The surface this binder covers is mostly helical, a patch of nonpolar and charged side chains on a sigma-70 family RNA polymerase sigma factor from Planctomycetota. The structures and binding effects described here may be plausible, but all are computed and none measured.

The target sequence is: MDEAAVVEGCRRGDRAAQRVFYEQHADRIYALTLRMTDRPEDAFDLTQDTFLRAFQQFANFDARAAAGTWLYRIAVNETLQFFRRRDRERTRLEASRPEATGRTDDGTAAPAETDVAAALADLSLEHRVILILKYQTGLDYAEIAEVLDCAPGTVASRLNRARAELRRALEAREAGEEPRRVRHPTSRG

The starting design, a 63-residue minibinder, is: MSEEEIKELVLRELEERIKREGLKLTPDEIAVQALFEFVAKYGNRVSASEIYRWVLRKLKEEE

Folding the sequences together gives this model.
Amino acid sequence: MDEAAVVEGCRRGDRAAQRVFYEQHADRIYALTLRMTDRPEDAFDLTQDTFLRAFQQFANFDARAAAGTWLYRIAVNETLQFFRRRDRERTRLEASRPEATGRTDDGTAAPAETDVAAALADLSLEHRVILILKYQTGLDYAEIAEVLDCAPGTVASRLNRARAELRRALEAREAGEEPRRVRHPTSRG
Amino acid sequence: MSEEEIKELVLRELEERIKREGLKLTPDEIAVQALFEFVAKYGNRVSASEIYRWVLRKLKEEE
Repeated sequence: MDEAAVVEGCRRGDRAAQRVFYEQHADRIYALTLRMTDRPEDAFDLTQDTFLRAFQQFANFDARAAAGTWLYRIAVNETLQFFRRRDRERTRLEASRPEATGRTDDGTAAPAETDVAAALADLSLEHRVILILKYQTGLDYAEIAEVLDCAPGTVASRLNRARAELRRALEAREAGEEPRRVRHPTSRG
Repeated sequence: MSEEEIKELVLRELEERIKREGLKLTPDEIAVQALFEFVAKYGNRVSASEIYRWVLRKLKEEE
């Protein structure tokens, strides 16, 4: 089934076309949401939410635009709303248990980190998302502006600031590490 | 491949990329692009901090 036929079937609510569309795009949407959340269960839920939203909105999809870029926009919006809901929930729970702080025991070993994943987790959500869109998905500036619903002229400056924050996060991790403590898992050779 | 053989391969690829693209990209742009490409290819066998620092050092040497 060619791409145009899949999109047209999705507009009509054809479930066979919807399944083909899901199969064509689900892996890259999961990879995107996983990089943004760094939690497989959240990424799975956000992937499902993304496709449910997409199928609800397919009648309004402009067939002249790329379906993949349109789908990335929905995925980013779903993920941003997920973080906003989580932040509101944390604020509400913290207000109901003000004495719950003071347990940040740094003696706890963090999960083994890939350098990039750990550094991305230190960034603001806004900067994390734009780096992932540029460097993991490979979108150009015009496509990034479309996904983020921002003026195209702001993409370059936002990327510059995001890269600077990433640089600082990488530098901070190097400065904080003891030279003799290399925490690499042994590769299986 | 050993970890050190992978690091040498990554550094050589970064040097060629800097030469090919450095005239049109900033050091940060080259370094971040290399991070995402090489970490995806080699996983945790490559230190992102070492790649980033190496690129910045090479570009300062060309001043």

Changes always refer to the binder, and each candidate is made from the best design so far and compared with it.

Is the candidate with D28Y and A48I predicted to bind worse than the starting design? Yes, far worse. Originally, Asp28 in the binder's second helix rests against the target's Arg163, while Ala48 in the third touches the target's Val116 and hydrogen-bonds through its backbone to Asp115. The candidate has no reliable placement, so lost charge and added bulk are only possible explanations.

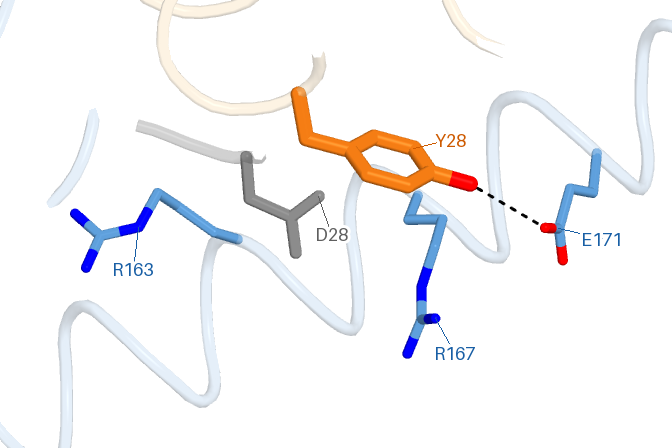
D28Y near the target's Arg163, Arg167 and Glu171, with the old side chain gray, the new one orange and target residues blue. Each close-up shows one of several predicted models, with close polar atoms joined by dashes; some don't hold up in repeat predictions, and the text doesn't count them.

I'm curious whether V32W with R45F leaves the target bound more firmly. No, less firmly, the prediction says. The binder's Val32 nestles against the target's Tyr135, Arg163 and Leu166, whereas Arg45, in a loop, has no lasting contact. Tryptophan may be too big for valine's place, but the candidate's position is uncertain and either change could be responsible.

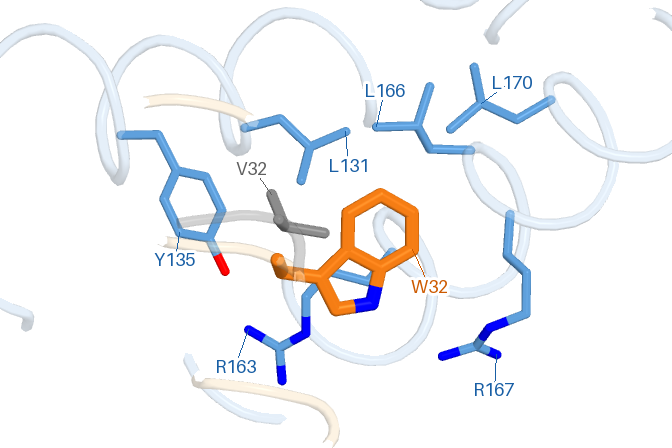
V32W among the target's Tyr135, Arg163 and Leu166.

What happens to binding if I introduce E29Q and A48R? Predicted binding decreases. Glutamine lacks the charge behind the salt bridge from the binder's Glu29 to the target's Arg163, and arginine puts a long chain where Ala48 sits close to the target's Val116. Either could hurt, though no trustworthy arrangement emerges to show how.

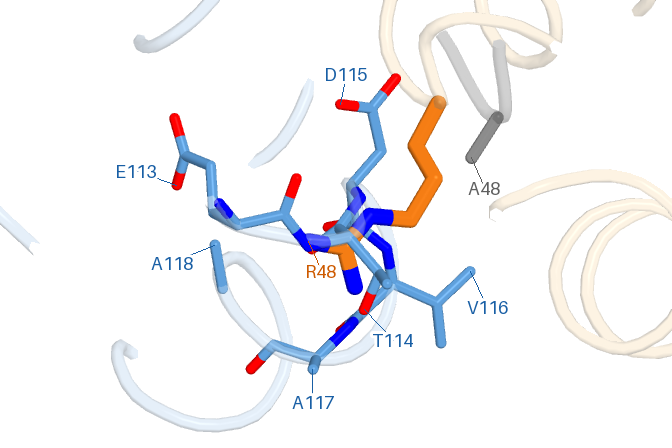
A48R, laid onto the earlier design's pose, near the target's Asp115 and Val116.

Does pairing D28Y with Y52E make for a worse binder? Yes, a much worse one in the prediction. The binder's Tyr52, in the third helix, lies against the target's Arg167 and Leu170. Glutamate might suit the arginine, but it offers the leucine little nonpolar surface. With Asp28 also replaced and the new contacts unresolved, the cost cannot be divided between them.

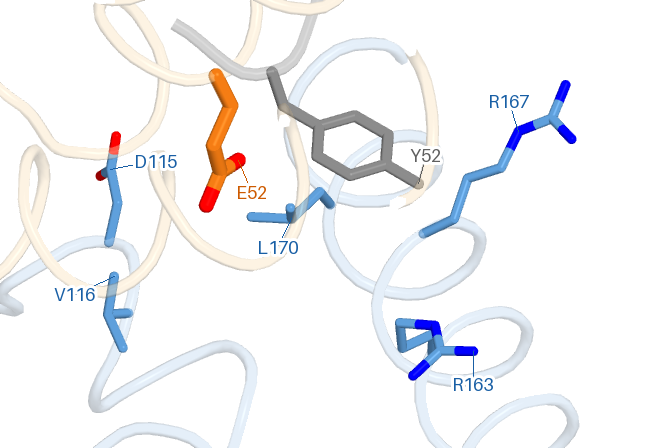
Y52E, laid onto the earlier design's pose, near the target's Arg167 and Leu170.

Would L35F with S49Y hold the target more firmly? No, the expected hold is weaker. The binder's Leu35 only grazes the target's Val116, Leu166 and Leu170, and its Ser49 brushes Asp115, Leu170 and Glu174. The candidate cannot be placed with confidence, and these light contacts may not mean there is room for aromatic rings.

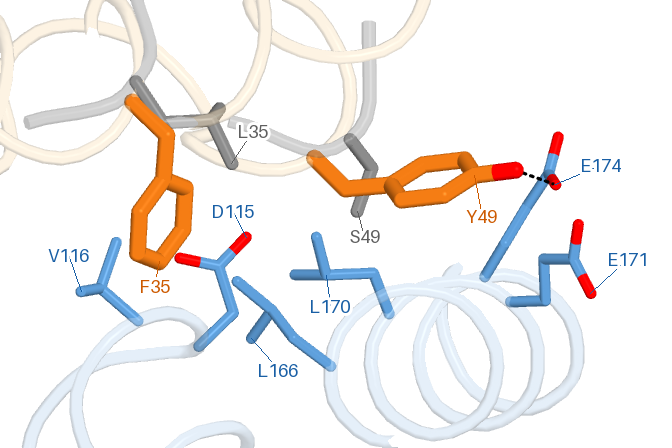
S49Y and L35F near the target's Val116, Leu166, Leu170 and Glu174.

Suppose I make E29K and S47N: what happens to binding? It is predicted to fall. Lysine puts a positive charge where the binder's Glu29 pairs with the target's positive Arg163, and asparagine replaces a loop serine that hydrogen-bonds to the target's Asp115. Repulsion is a reasonable guess, but the changes come together and yield no dependable structure of the complex.

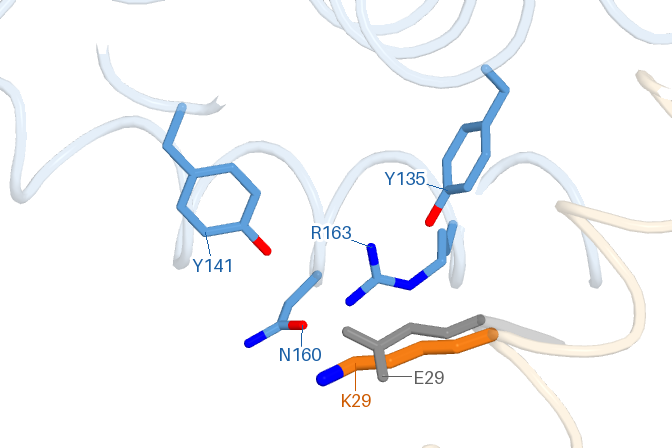
E29K near the target's Tyr135, Tyr141 and Arg163.

Is the candidate with E3N and F36R worse at binding? Yes, and the predicted loss is large. Glu3, in the binder's first helix, has no stable contact, while Phe36 in the second presses against the target's Leu120, Tyr135 and Gln136. A charge on that largely nonpolar patch is the likelier problem, although this remains an inference because the candidate's placement is unclear.

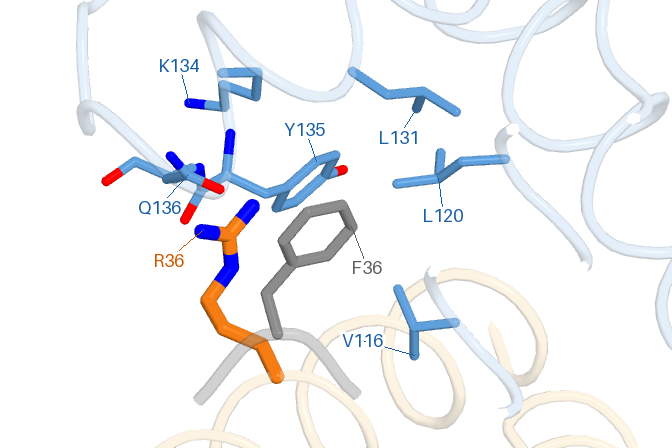
F36R, laid onto the earlier design's pose, near the target's Leu120, Tyr135 and Gln136.

I'd like to know whether V39A with Y42F tightens the hold on the target. Yes, it is predicted to, and this becomes the best design so far. In the second helix, alanine at 39 still meets the target's Val116, while neither ring at 42 makes steady contact.

The differences appear elsewhere. The binder's Asp28 gains a salt bridge to the target's Arg163, and its Gln33 and Ser49 gain hydrogen bonds to the backbones of Tyr135 and Leu170, respectively. Its Ser47 loses the bond to Asp115. A smaller residue at 39 may let the helix settle differently, but neither change is tested alone.

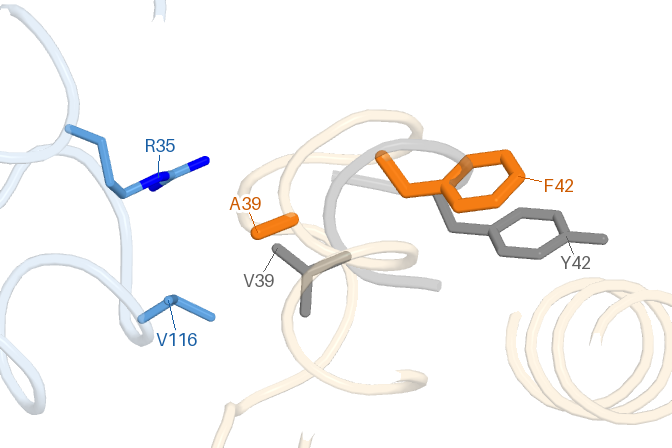
V39A and Y42F, with the target's Arg35 and Val116.

What becomes of binding if I add T26S and F38L? In the prediction it stays about the same, and the changes are not kept. Neither the binder's loop position 26 nor its second-helix position 38 engages the target consistently, before or after, which fits the lack of effect.

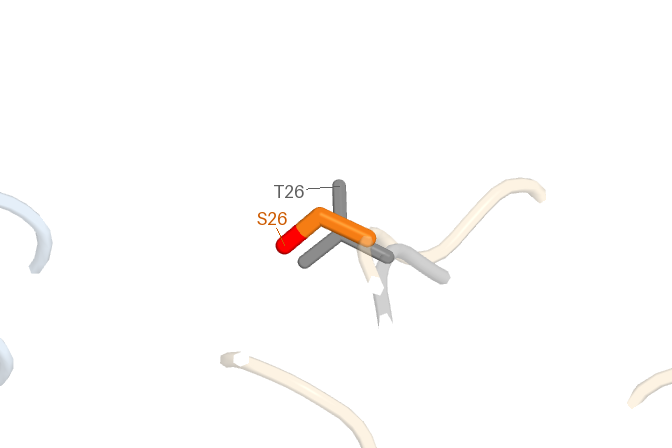
T26S, with no target residue close enough to be drawn.

Does the candidate with D28Y and L35V bind worse than the best design so far? Yes, far worse by prediction. The binder's Tyr28 merely skims the target's Arg167, and the salt bridge to Arg163 is gone. The shorter Val35 only brushes the target's Val116 and Leu170, where leucine sat firmly against Val116. The binder's Phe36 also slips from Ile132 and Gln136, and the return of Ser47's bond to Asp115 evidently does not compensate.

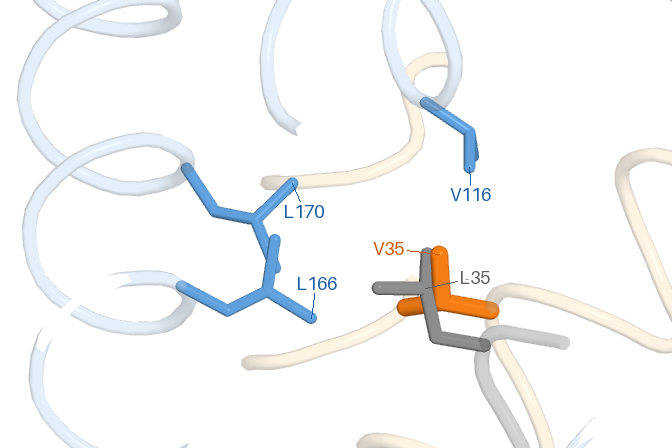
L35V near the target's Val116, Leu166 and Leu170.

I wonder whether D28E with A48F gives a firmer grip. No, the modelled grip is much weaker. Glu28 keeps the negative charge but loses the salt bridge, making only glancing contact with the target's Arg163 and Arg167, so length may matter as well as charge. Phe48 keeps the backbone hydrogen bond to the target's Asp115 but loses alanine's close fit against Asp115 and Val116. The binder's Ser49 trades its bond to Leu170 for a backbone bond to Asp115, suggesting that the third helix shifts.

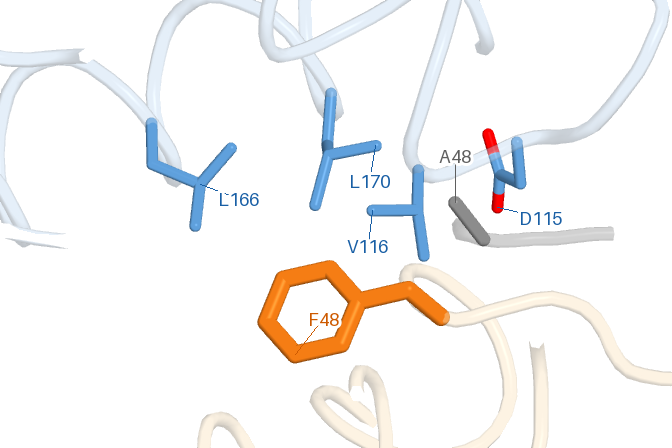
A48F near the target's Asp115, Val116 and Leu170.

If I introduce A39V and I51F, where does binding go? Down, according to the prediction. The restored Val39 touches the target's Val116 just as alanine does, position 51 in the third helix has no steady contact either way, and the binder's Asp28 even gains a salt bridge to Arg167. These contacts do not explain the decline. It fits a preference for alanine at 39, but Phe51 could instead disturb the binder's own packing.

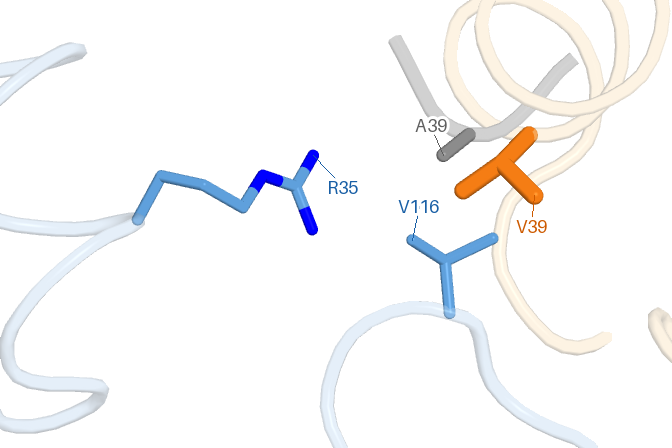
A39V near the target's Arg35 and Val116.

Is the candidate carrying L35Y and S49A a poorer binder? Yes, it is predicted to be far poorer. The binder's Tyr35 keeps contact with the target's Val116 and adds Leu166, while Ala49 loses serine's hydrogen bond to the backbone of Leu170 and only grazes that residue. Tyrosine's bulk and hydroxyl may suit this greasy surface badly, but this pair alone cannot show which change is costly.

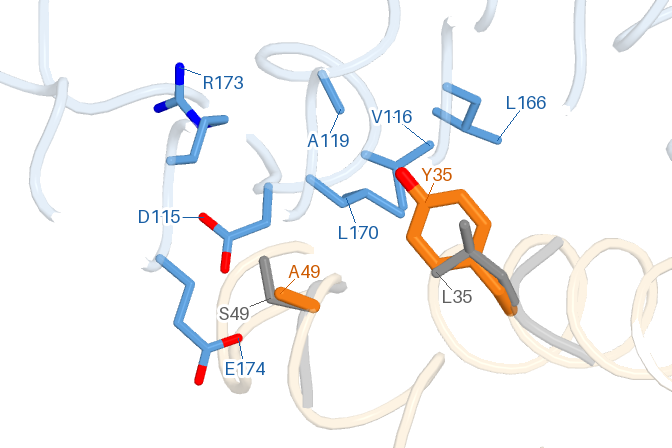
L35Y and S49A near the target's Val116, Leu166 and Leu170.

Could you tell me whether E37N with K41R binds the target more firmly? Yes, more firmly in the prediction, and both changes are carried forward. In the second helix, Asn37 lightly touches the target's Tyr135, where glutamate had no lasting contact, and position 41 stays unengaged. The pair removes a negative charge from the binder, but the contacts offer little explanation for the gain.

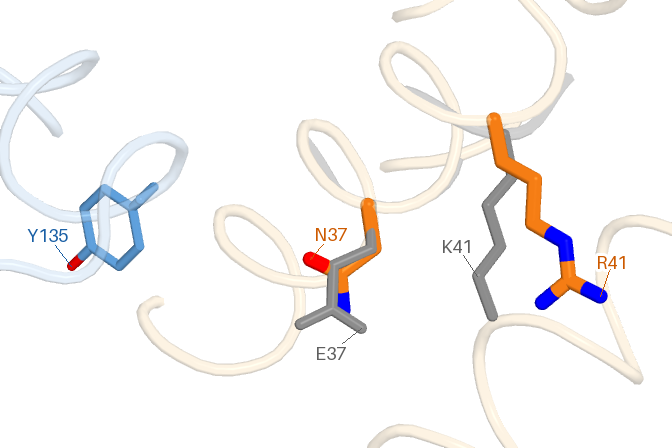
E37N and K41R, with the target's Tyr135.

I'm planning to introduce F38L and S49A; what happens to binding? Predicted binding increases, and both changes are kept. Position 38 still has no steady contact, and the binder's Ala49 gives up the hydrogen bond to the target's Leu170 for light touches on Leu170 and Glu174. Alanine may help by favoring a helix, though its effect is not isolated. That bond is apparently dispensable, which points to L35Y as the likelier cause of the earlier loss.

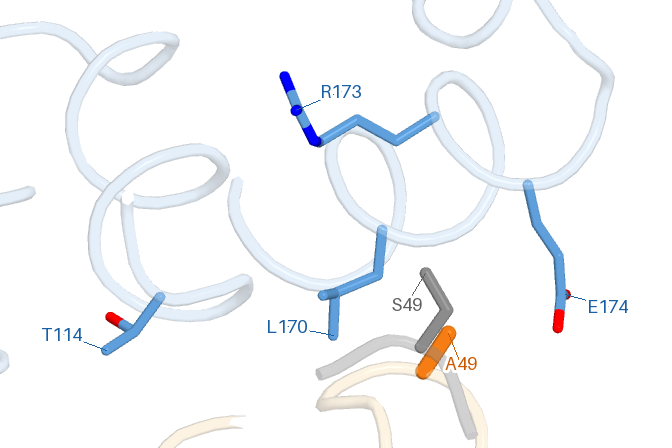
S49A near the target's Leu170, Arg173 and Glu174.

Is the candidate with Q33N and F36S worse at binding than the best design so far? Yes, the computed drop is large. The binder's Gln33 lies against the target's Tyr135 and hydrogen-bonds to its backbone, while Phe36 contacts Leu120, Leu131, Ile132, Tyr135 and Gln136. Asparagine may be too short for that bond, and serine too small and polar for that patch, but the candidate has no convincing placement to confirm either idea.

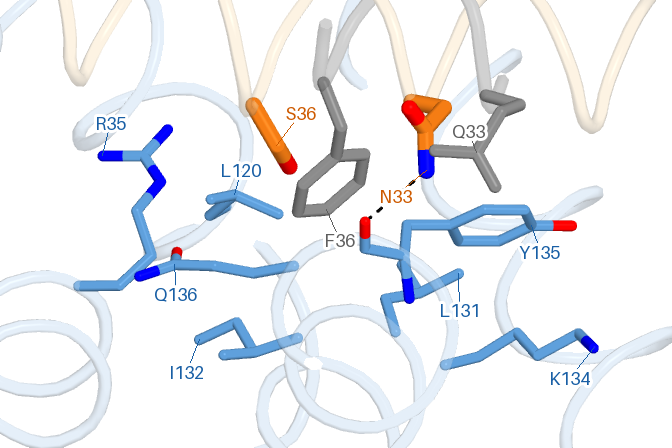
F36S and Q33N near the target's Leu120, Leu131, Ile132, Tyr135 and Gln136.

The best design overall carries E37N, F38L, V39A, K41R, Y42F and S49A. It is predicted to bind far better than the start, with a confidently modelled interface.

Its sequence is: MSEEEIKELVLRELEERIKREGLKLTPDEIAVQALFNLAARFGNRVSAAEIYRWVLRKLKEEE

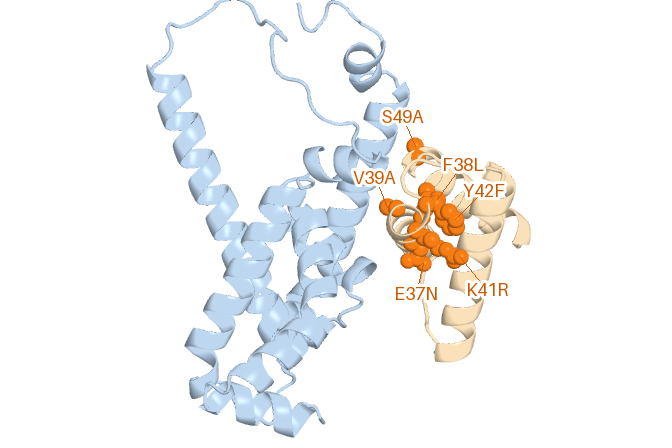
The whole final complex, with the target pale blue, the binder pale orange and side chains that differ from the start as orange spheres.

What does this target want from a binder? The predictions favor a second helix that offers the acidic Asp28 and Glu29 to the target's Arg163, a compact Val32 to Tyr135 and Leu166, and Gln33 to the backbone of Tyr135. They also favor Leu35 against the target's Val116 and Leu170, a large nonpolar Phe36 in the patch around Leu120, Leu131 and Ile132, and a small Ala39 beside Val116.

From the binder's loop, Asn44 touches the target's Thr114 and hydrogen-bonds to the backbone of Asp115. In the third helix, the favored design sets a small Ala48 against the target's Asp115 and Val116, the aromatic Tyr52 against Arg167 and Leu170, and Arg53 in a salt bridge with Glu174.

Since changes come in pairs, the cautions are inferences too. The predictions disfavor bulk at binder positions 32 and 48, rings or a shorter chain at 35, polar or charged residues at 36, and replacing the acids at 28 and 29, even with glutamate at 28. The gains all come from changes at or beyond the edge of the interface that leave its central side chains in place.